The binder, an antibody Fv, covers a surface of 8-oxo-dGTP diphosphatase from Bacteroidota that combines an aromatic loop with a region rich in lysines and glutamates. All structures and outcomes below are computed with a structural model, so they are plausible but untested by experiment.

Target: MIKVICAIIIYKNKILVTQRGVKMKLPLKWEFPGGKLKENESEIECIKREIKEELNIEIEVLRSLSNNIHDYGFFKINLIPFISTYVSGEITLFEHNDFKLLDKSELLNLDWAEADLPILEEFLKLEL

Starting design: VH: EVTLKESGPALVKPTQTLTLTCTFSGFSLTNPYFSAGWIRQPPGKALEWLANIDAYNQKYYNPSLKNRLTISKDTSKNQVVLTMTNMDPVDTATYYCARAELGIFDVWGQGTMVTVSS VL: DIQMTQSPSSLSASVGDRVTITCLASEDIKDELAWYQQKPGKAPKLLIYAADELLSGVPSRFSGSGSGTDYTLTISSLQPEDFATYYCQQDYTIYPTFGGGTKVEIK

Co-folded model of the target and the binder:
């Protein structure tokens, strides 16, 4: 089962969300950014590396939420979310088509990748 | 169990349009996570991807063949259809349909040999 | 587009040998790589996805490895039924591309 780590990034009291590129699988769907866990790295090391590679920013991890085991048919992914805060850097899109900084009330208006929906639903119920 | 079967002509004349049908059994094309596609293989040569269609009816074509290809899906018949215009002898190949999951082809049909000659 | 270069194009080996096939992508494909086996006269069969994940029912002598642009298929102890052509395929983009294939012949 593939482990994918993603980040819910709080930036200036808004939530940073990203849109998948036009050539990527699930093109133009919205997601919490992240990537596949590599051998010999922790989940926190993974998400810091992925966010730096994809968005050129530094984050601090606060805590995890419940993971989502998403079934694609012949394989499953284990999507593991971390609530994080922005630390530094200028957002630069290396693979994503777009990003947005949104209030929690605006998040459901996006066309989300289905694997991210259970994570979004848990996040929306949190009082932070 | 999921199976796929290609059907269509074995022989096509140059300049004609090829139409191939892929019929799915044991799997519905309305499934929101799967896509389907076509791959060909000229005799003794490598695999070449032609086209995919996803669950949302989005269509993707090999850029080198884009102007010649049309892919469609008939969910009521559980079929995927490929049309390729202006056939040429270099298009002689075995044509496979396959189920894709996020771009990975996990179930293949047996293939159908299409010969393009006068 | 992402070009996939396989090497070698063919090889001969004896039963029991360790066989290694390489696949080079023209850009980072972030482990989005599949390996297929094709026996003469048959459709390709998926062996490995996500660079290193064996499909259920594939013998454990098959393994995948690599990252970035460089990927490898290994058969730890070649069997007579492993005579086939092997293809890598990137699925990083919505425009999948295949390698040129590696024909494995049993001595």
């Amino acid at each position: 089962m593939i482990k994918v780590i993603c980040a819910i990034i709080i930036y200036k009291n808004k939530i940073l969300v990203t849109q998948r590129g036009v050539k990527m699988k699930l093109p133009l769907k919205w997601e919490f950014p992240g990537g596949k866990l590599k051998e010999n790295e922790s989940e926190i090391e993974c998400i810091k590396r992925e966010i730096k590679e994809e968005l050129n920013i530094e984050i601090e991890v606060l805590r995890s939420l419940s993971n989502n085991i998403h079934d694609y048919g012949f394989f499953k992914i284990n999507l593991i979310p971390f609530i994080s805060t922005y630390v530094s850097g200028e957002i630069t899109l290396f693979e994503h088509n777009d990003f947005k900084l949104l209030d929690k009330s605006e998040l459901l208006n996006l066309d989300w990748a289905e694997a991210d929906l259970p994570i979004l639903e848990e996040f929306l119920k949190l009082e932070l | 169990e999921v199976t796929l079967k290609e059907s269509g002509p074995a022989l096509v004349k140059p300049t004609q349009t090829l139409t191939l049908t892929c019929t799915f059994s044991g799997f519905s094309l309305t499934n929101p996570y799967f896509s389907a596609g076509w791959i060909r293989q000229p005799p003794g040569k490598a695999l070449e991807w032609l086209a995919n269609i996803d669950a949302y009816n989005q269509k993707y074509y090999n850029p080198s063949l884009k102007n010649r290809l049309t892919i469609s899906k008939d969910t009521s018949k559980n079929q995927v259809v490929l049309t390729m215009t202006n056939m040429d002898p270099v298009d002689t190949a075995t044509y496979y349909c396959a189920r894709a999951e996020l771009g990975i082809f996990d179930v293949w049909g047996q293939g159908t040999m299409v010969t393009v000659s006068s | 587009d992402i070009q996939m270069t396989q090497s070698p194009s063919s090889l001969s080996a004896s039963v029991g040998d360790r066989v290694t096939i390489t696949c080079l992508a023209s850009e980072d494909i972030k482990d989005e790589l599949a390996w297929y086996q094709q026996k003469p006269g048959k459709a390709p069969k998926l062996l490995i996805y996500a660079a290193d994940e064996l499909l259920s029912g594939v013998p454990s002598r098959f393994s995948g490895s690599g990252s970035g642009t460089d990927y490898t298929l290994t058969i730890s102890s070649l069997q007579p039924e492993d005579f086939a052509t092997y293809y890598c395929q990137q699925d990083y983009t919505i425009y999948p591309t295949f390698g040129g294939g590696t024909k494995v012949e049993i001595k």

Binder residues are marked HC (heavy chain) or LC (light chain), and unmarked residues are the target's. Numbering is sequential along each chain and follows no antibody scheme. Each round edits the incumbent, the best design so far.

## Round 1

LC Ala50Gly removes a CDR-L2 methyl group that rests on Ile2, at a position whose backbone hydrogen-bonds to Lys36. The variant is expected to bind comparably, and the start remains the incumbent. The hydrogen bond survives while the Ile2 contact goes, suggesting that the methyl contributes little.

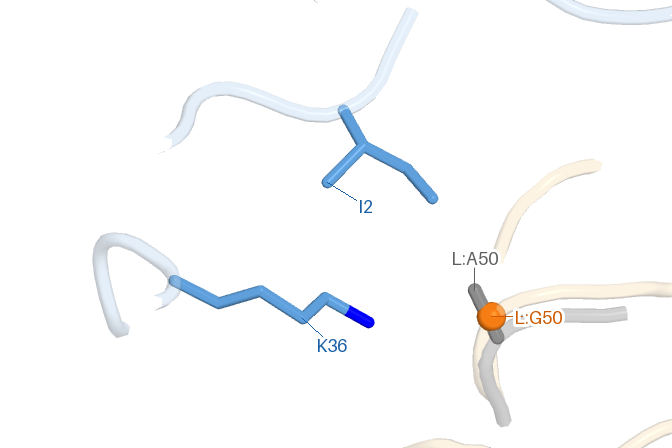
LC Ala50Gly beside Ile2 and Lys36, with the old side chain gray, the new one orange and target residues blue. In every panel, a dashed line is a polar contact in that particular model; the text goes by what most predictions agree on, which may be fewer bonds.

## Round 2

HC Gly103Phe adds a ring at a CDR-H3 position with no stable target contact. Predicted binding is essentially unchanged, so the edit is dropped. The ring lies against Lys25, but HC Tyr33 stops packing against His70, which may offset any gain.

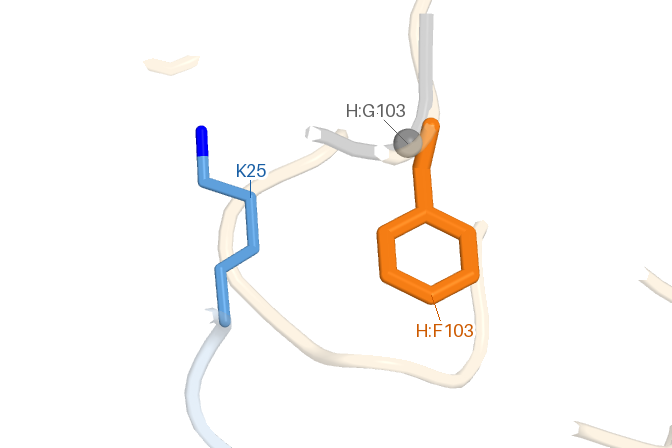
HC Gly103Phe beside Lys25.

## Round 3

LC Thr93Ala shortens a CDR-L3 residue that only grazes Lys23. An equivalent binder is expected, and threonine stays. Alanine brushes Lys23, Met24 and Lys25, while neighboring LC Tyr92 gains contacts with the latter two, apparently without net benefit.

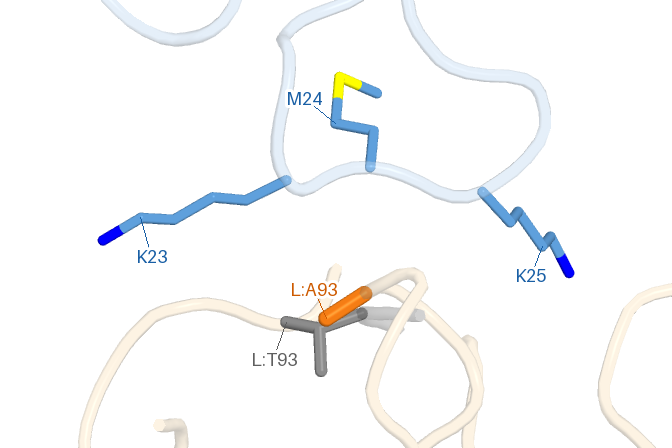
LC Thr93Ala near Lys23, Met24 and Lys25.

## Round 4

HC Phe34Val shrinks a CDR-H1 residue that makes no lasting contact with the target. The result is expected to be a stronger binder and becomes the incumbent. Valine also stays off the target, but adjacent HC Tyr33 now reaches Leu26, while the contacts of HC Leu102 with Lys25 and LC Lys30 with Glu95 lapse. The benefit is probably indirect, perhaps through the way the loop settles.

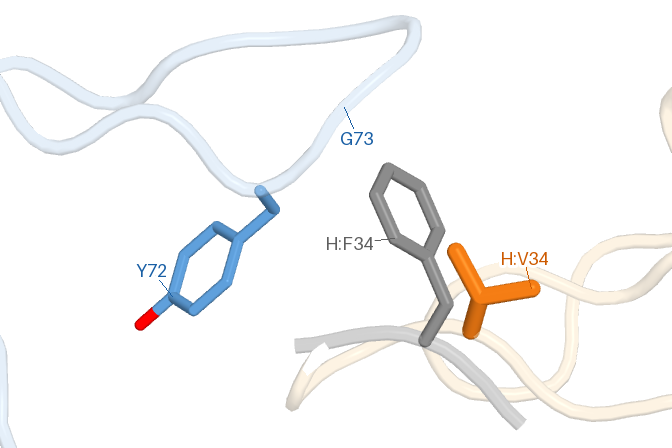
HC Phe34Val, shown with Tyr72 and Gly73.

## Round 5

HC Tyr33Phe/LC Tyr92Val replaces two tyrosines. The first lies against Leu26, His70, Tyr72 and Glu114 and hydrogen-bonds to His70 and Glu114; the second hydrogen-bonds to Glu95. A weaker binder is expected, and neither edit is kept. HC Phe33 retains packing with His70 and Tyr72, while LC Val92 merely skims Met24 and Lys25. The lost hydrogen bonds may explain the decline, though this round cannot separate the edits.

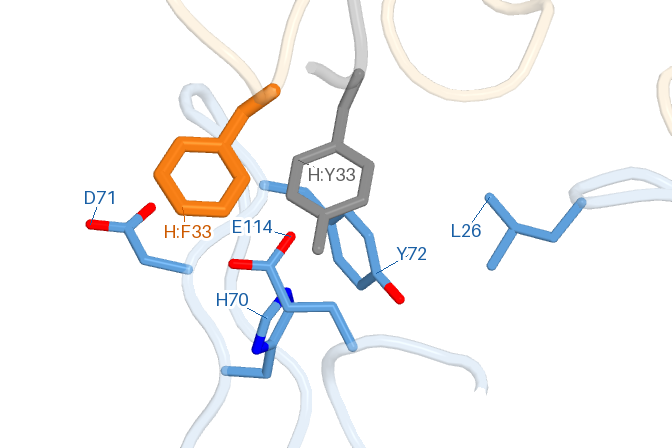
HC Tyr33Phe with Leu26, His70, Asp71, Tyr72 and Glu114.

## Round 6

LC Glu53Phe replaces a CDR-L2 acid that leans on Ile2. The variant is expected to match the incumbent and is set aside. The ring covers both Met1 and Ile2, so extra nonpolar contact at the target's N-terminus seems to offer little.

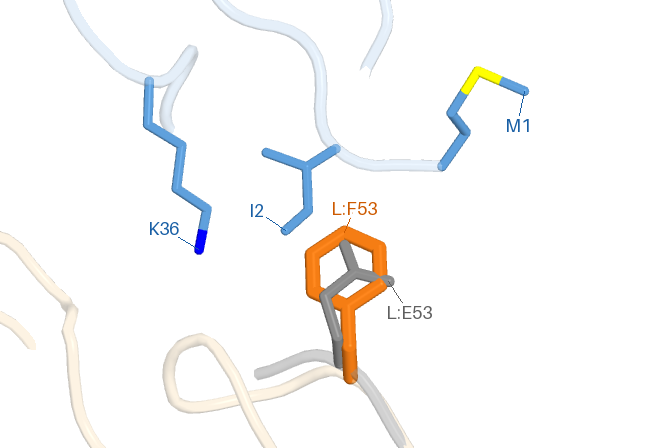
LC Glu53Phe near Met1, Ile2 and Lys36.

## Round 7

HC Asp106Phe changes a CDR-H3 residue that touches Phe74. No appreciable change in binding is predicted, and aspartate stays. The ring meets Phe74 and Phe75. HC Arg99 and HC Val107 gain contact with Phe74 as HC Ile104 and LC Leu46 lose it, suggesting that packing is only redistributed.

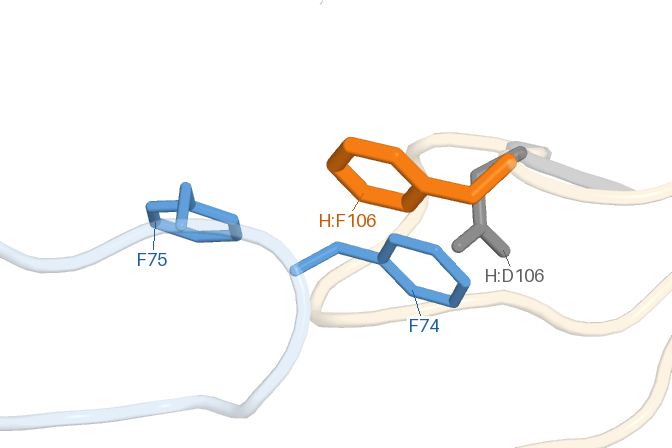
HC Asp106Phe beside Phe74 and Phe75.

## Round 8

HC Tyr33Ser removes the ring that contacts Leu26, His70, Tyr72 and Glu114. This variant is expected to be about as strong a binder as the incumbent, which stands. Serine touches only Tyr72, and the hydrogen bonds to His70 and Glu114 disappear. They therefore appear dispensable, which points tentatively to LC Tyr92Val, or the combination, as the liability in round 5.

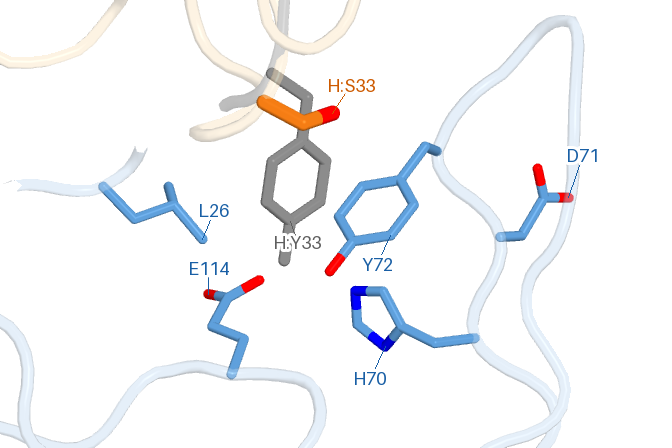
HC Tyr33Ser with Leu26, His70, Asp71, Tyr72 and Glu114.

## Round 9

HC Ile104Val trims a CDR-H3 side chain lying against Phe74 and Phe75. Expected binding holds level, and isoleucine is retained. Valine keeps only the Phe74 contact, implying that reaching Phe75 from here matters little.

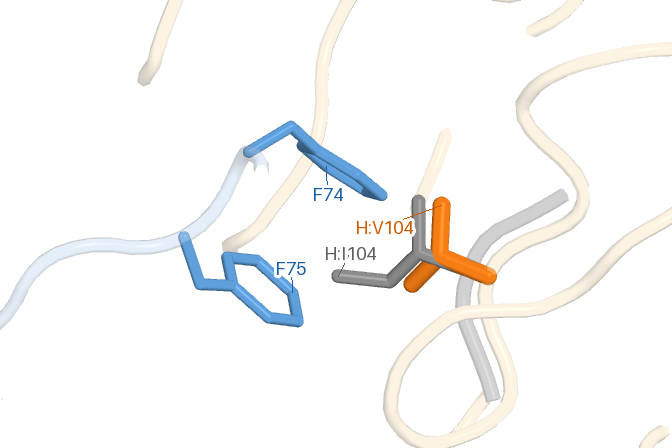
HC Ile104Val beside Phe74 and Phe75.

## Round 10

HC Leu102Phe/LC Tyr49Met alters two packing residues. The leucine touches Leu26, Tyr72 and Phe75 and hydrogen-bonds through its backbone to Lys25; the framework tyrosine touches Ile2, Phe74 and Phe75. The pair is expected to give a weaker binder and is discarded. HC Phe102 contacts Lys25, Leu26 and Tyr72 without the hydrogen bond, and LC Met49 reaches only Phe75. A poorer fit at either site could be responsible.

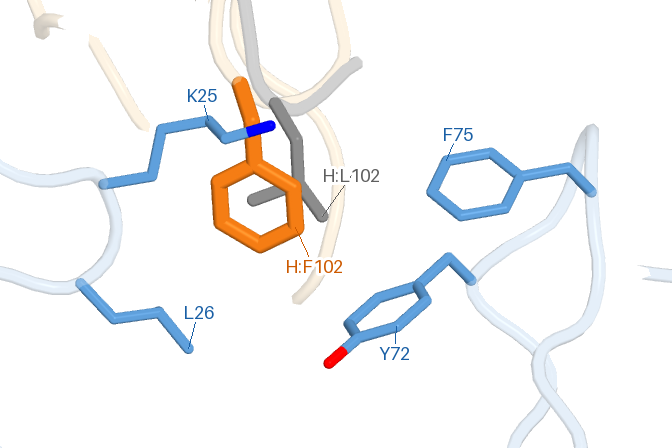
HC Leu102Phe among Lys25, Leu26, Tyr72 and Phe75.

## Round 11

HC Glu101Thr replaces a CDR-H3 acid that rests on Gly73 and Phe74 and hydrogen-bonds to the Phe74 backbone. The variant is expected to be a much stronger binder and takes over as incumbent. Threonine gives up that bond and nestles against Tyr72 and Phe74. A small neutral residue probably suits this aromatic loop better than a carboxylate, which is costly to withdraw from water.

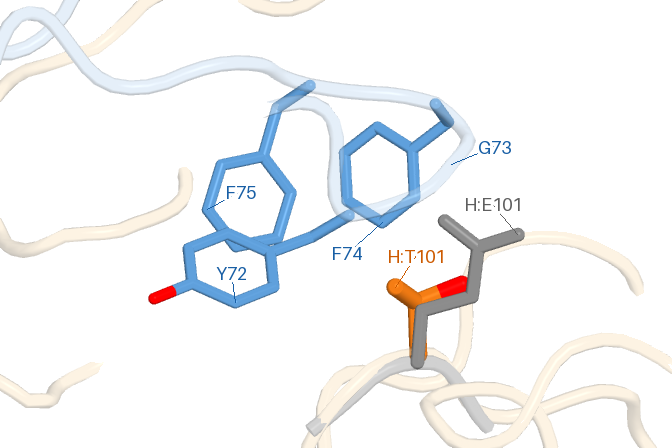
HC Glu101Thr with Tyr72, Gly73, Phe74 and Phe75.

## Round 12

HC Gly103Phe/LC Asp52Asn revisits the glycine, still without stable target contact, and neutralizes a CDR-L2 acid salt-bridged to Lys36. A stronger binder is expected, and both edits carry forward. HC Phe103 lies against Lys25, LC Asn52 hydrogen-bonds to Lys36, and HC Asn31 gains a hydrogen bond to the Tyr72 backbone. The phenylalanine alone made no difference in round 2, but the background has since changed, so neither edit can take sole credit.

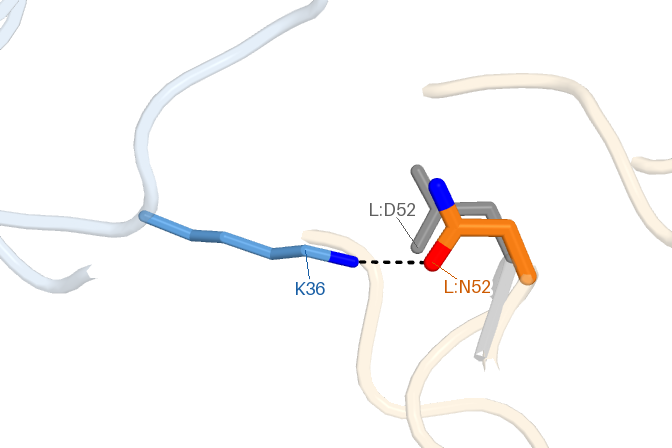
LC Asp52Asn beside Lys36.

## Round 13

LC Asp31Lys reverses the charge of a CDR-L1 residue that touches Lys36 and forms a salt bridge with it. Binding is predicted to stay similar, leaving the incumbent in place. The new lysine still touches Lys36 and hydrogen-bonds to the Leu37 backbone. This may help offset the loss of the salt bridge and of the hydrogen bonds from LC Ala50 and LC Asn52 to Lys36.

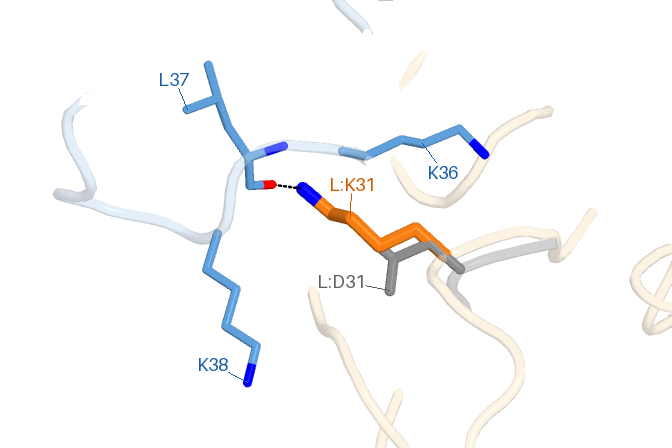
LC Asp31Lys near Lys36, Leu37 and Lys38.

## Round 14

HC Asp106Tyr/LC Leu55Tyr enlarges two residues that both contact Phe74. The result is expected to be a much weaker binder and is rejected. Both tyrosines still touch Phe74, but HC Leu102 loses its Lys25 hydrogen bond and Leu26 contact, and HC Asn31 loses its bond to Tyr72. Crowding may shift the interface. Since HC position 106 tolerated a ring in round 7, LC Leu55Tyr or the pairing is the likelier cause.

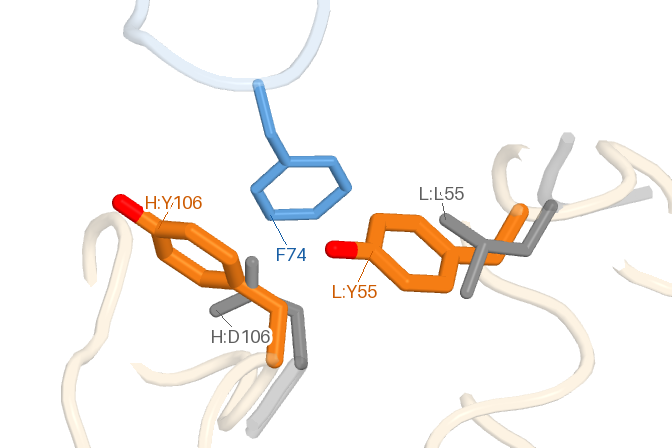
HC Asp106Tyr/LC Leu55Tyr around Phe74.

## The final design and the target's preferences

The best design comes from round 12 and carries HC Phe34Val/HC Glu101Thr/HC Gly103Phe/LC Asp52Asn. It is expected to be a much stronger binder than the start, and its interface is modelled with confidence.

Final design: VH: EVTLKESGPALVKPTQTLTLTCTFSGFSLTNPYVSAGWIRQPPGKALEWLANIDAYNQKYYNPSLKNRLTISKDTSKNQVVLTMTNMDPVDTATYYCARATLFIFDVWGQGTMVTVSS VL: DIQMTQSPSSLSASVGDRVTITCLASEDIKDELAWYQQKPGKAPKLLIYAANELLSGVPSRFSGSGSGTDYTLTISSLQPEDFATYYCQQDYTIYPTFGGGTKVEIK

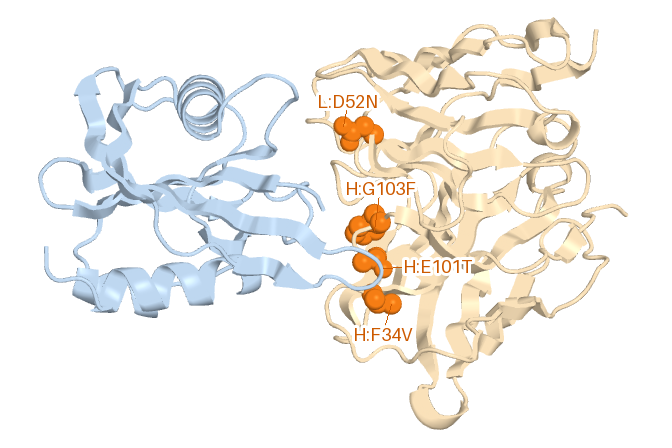
The final complex, with the target pale blue, the binder pale orange and side chains that differ from the start as orange spheres.

The predictions most clearly favor a small neutral residue, threonine, at HC 101 against the loop bearing Tyr72, Phe74 and Phe75. HC Leu102, HC Ile104, LC Tyr49 and LC Leu55 supply nonpolar packing around that loop, and valine is favored over phenylalanine at HC 34, just off the interface. On the charged region, LC Glu32 and LC Asp91 pair with Lys25, LC Lys30 pairs with target glutamates, and LC Tyr92 hydrogen-bonds to Glu95. HC Phe103 on Lys25 and LC Asn52 at Lys36 are favored together.

HC 33 and HC 104 tolerate smaller side chains and LC 31 tolerates charge reversal, while a ring at LC 53 or HC 106 brings no predicted gain. The changes to avoid were tested only as pairs: tyrosines at both HC 106 and LC 55 above all, followed by HC Leu102Phe/LC Tyr49Met and HC Tyr33Phe/LC Tyr92Val.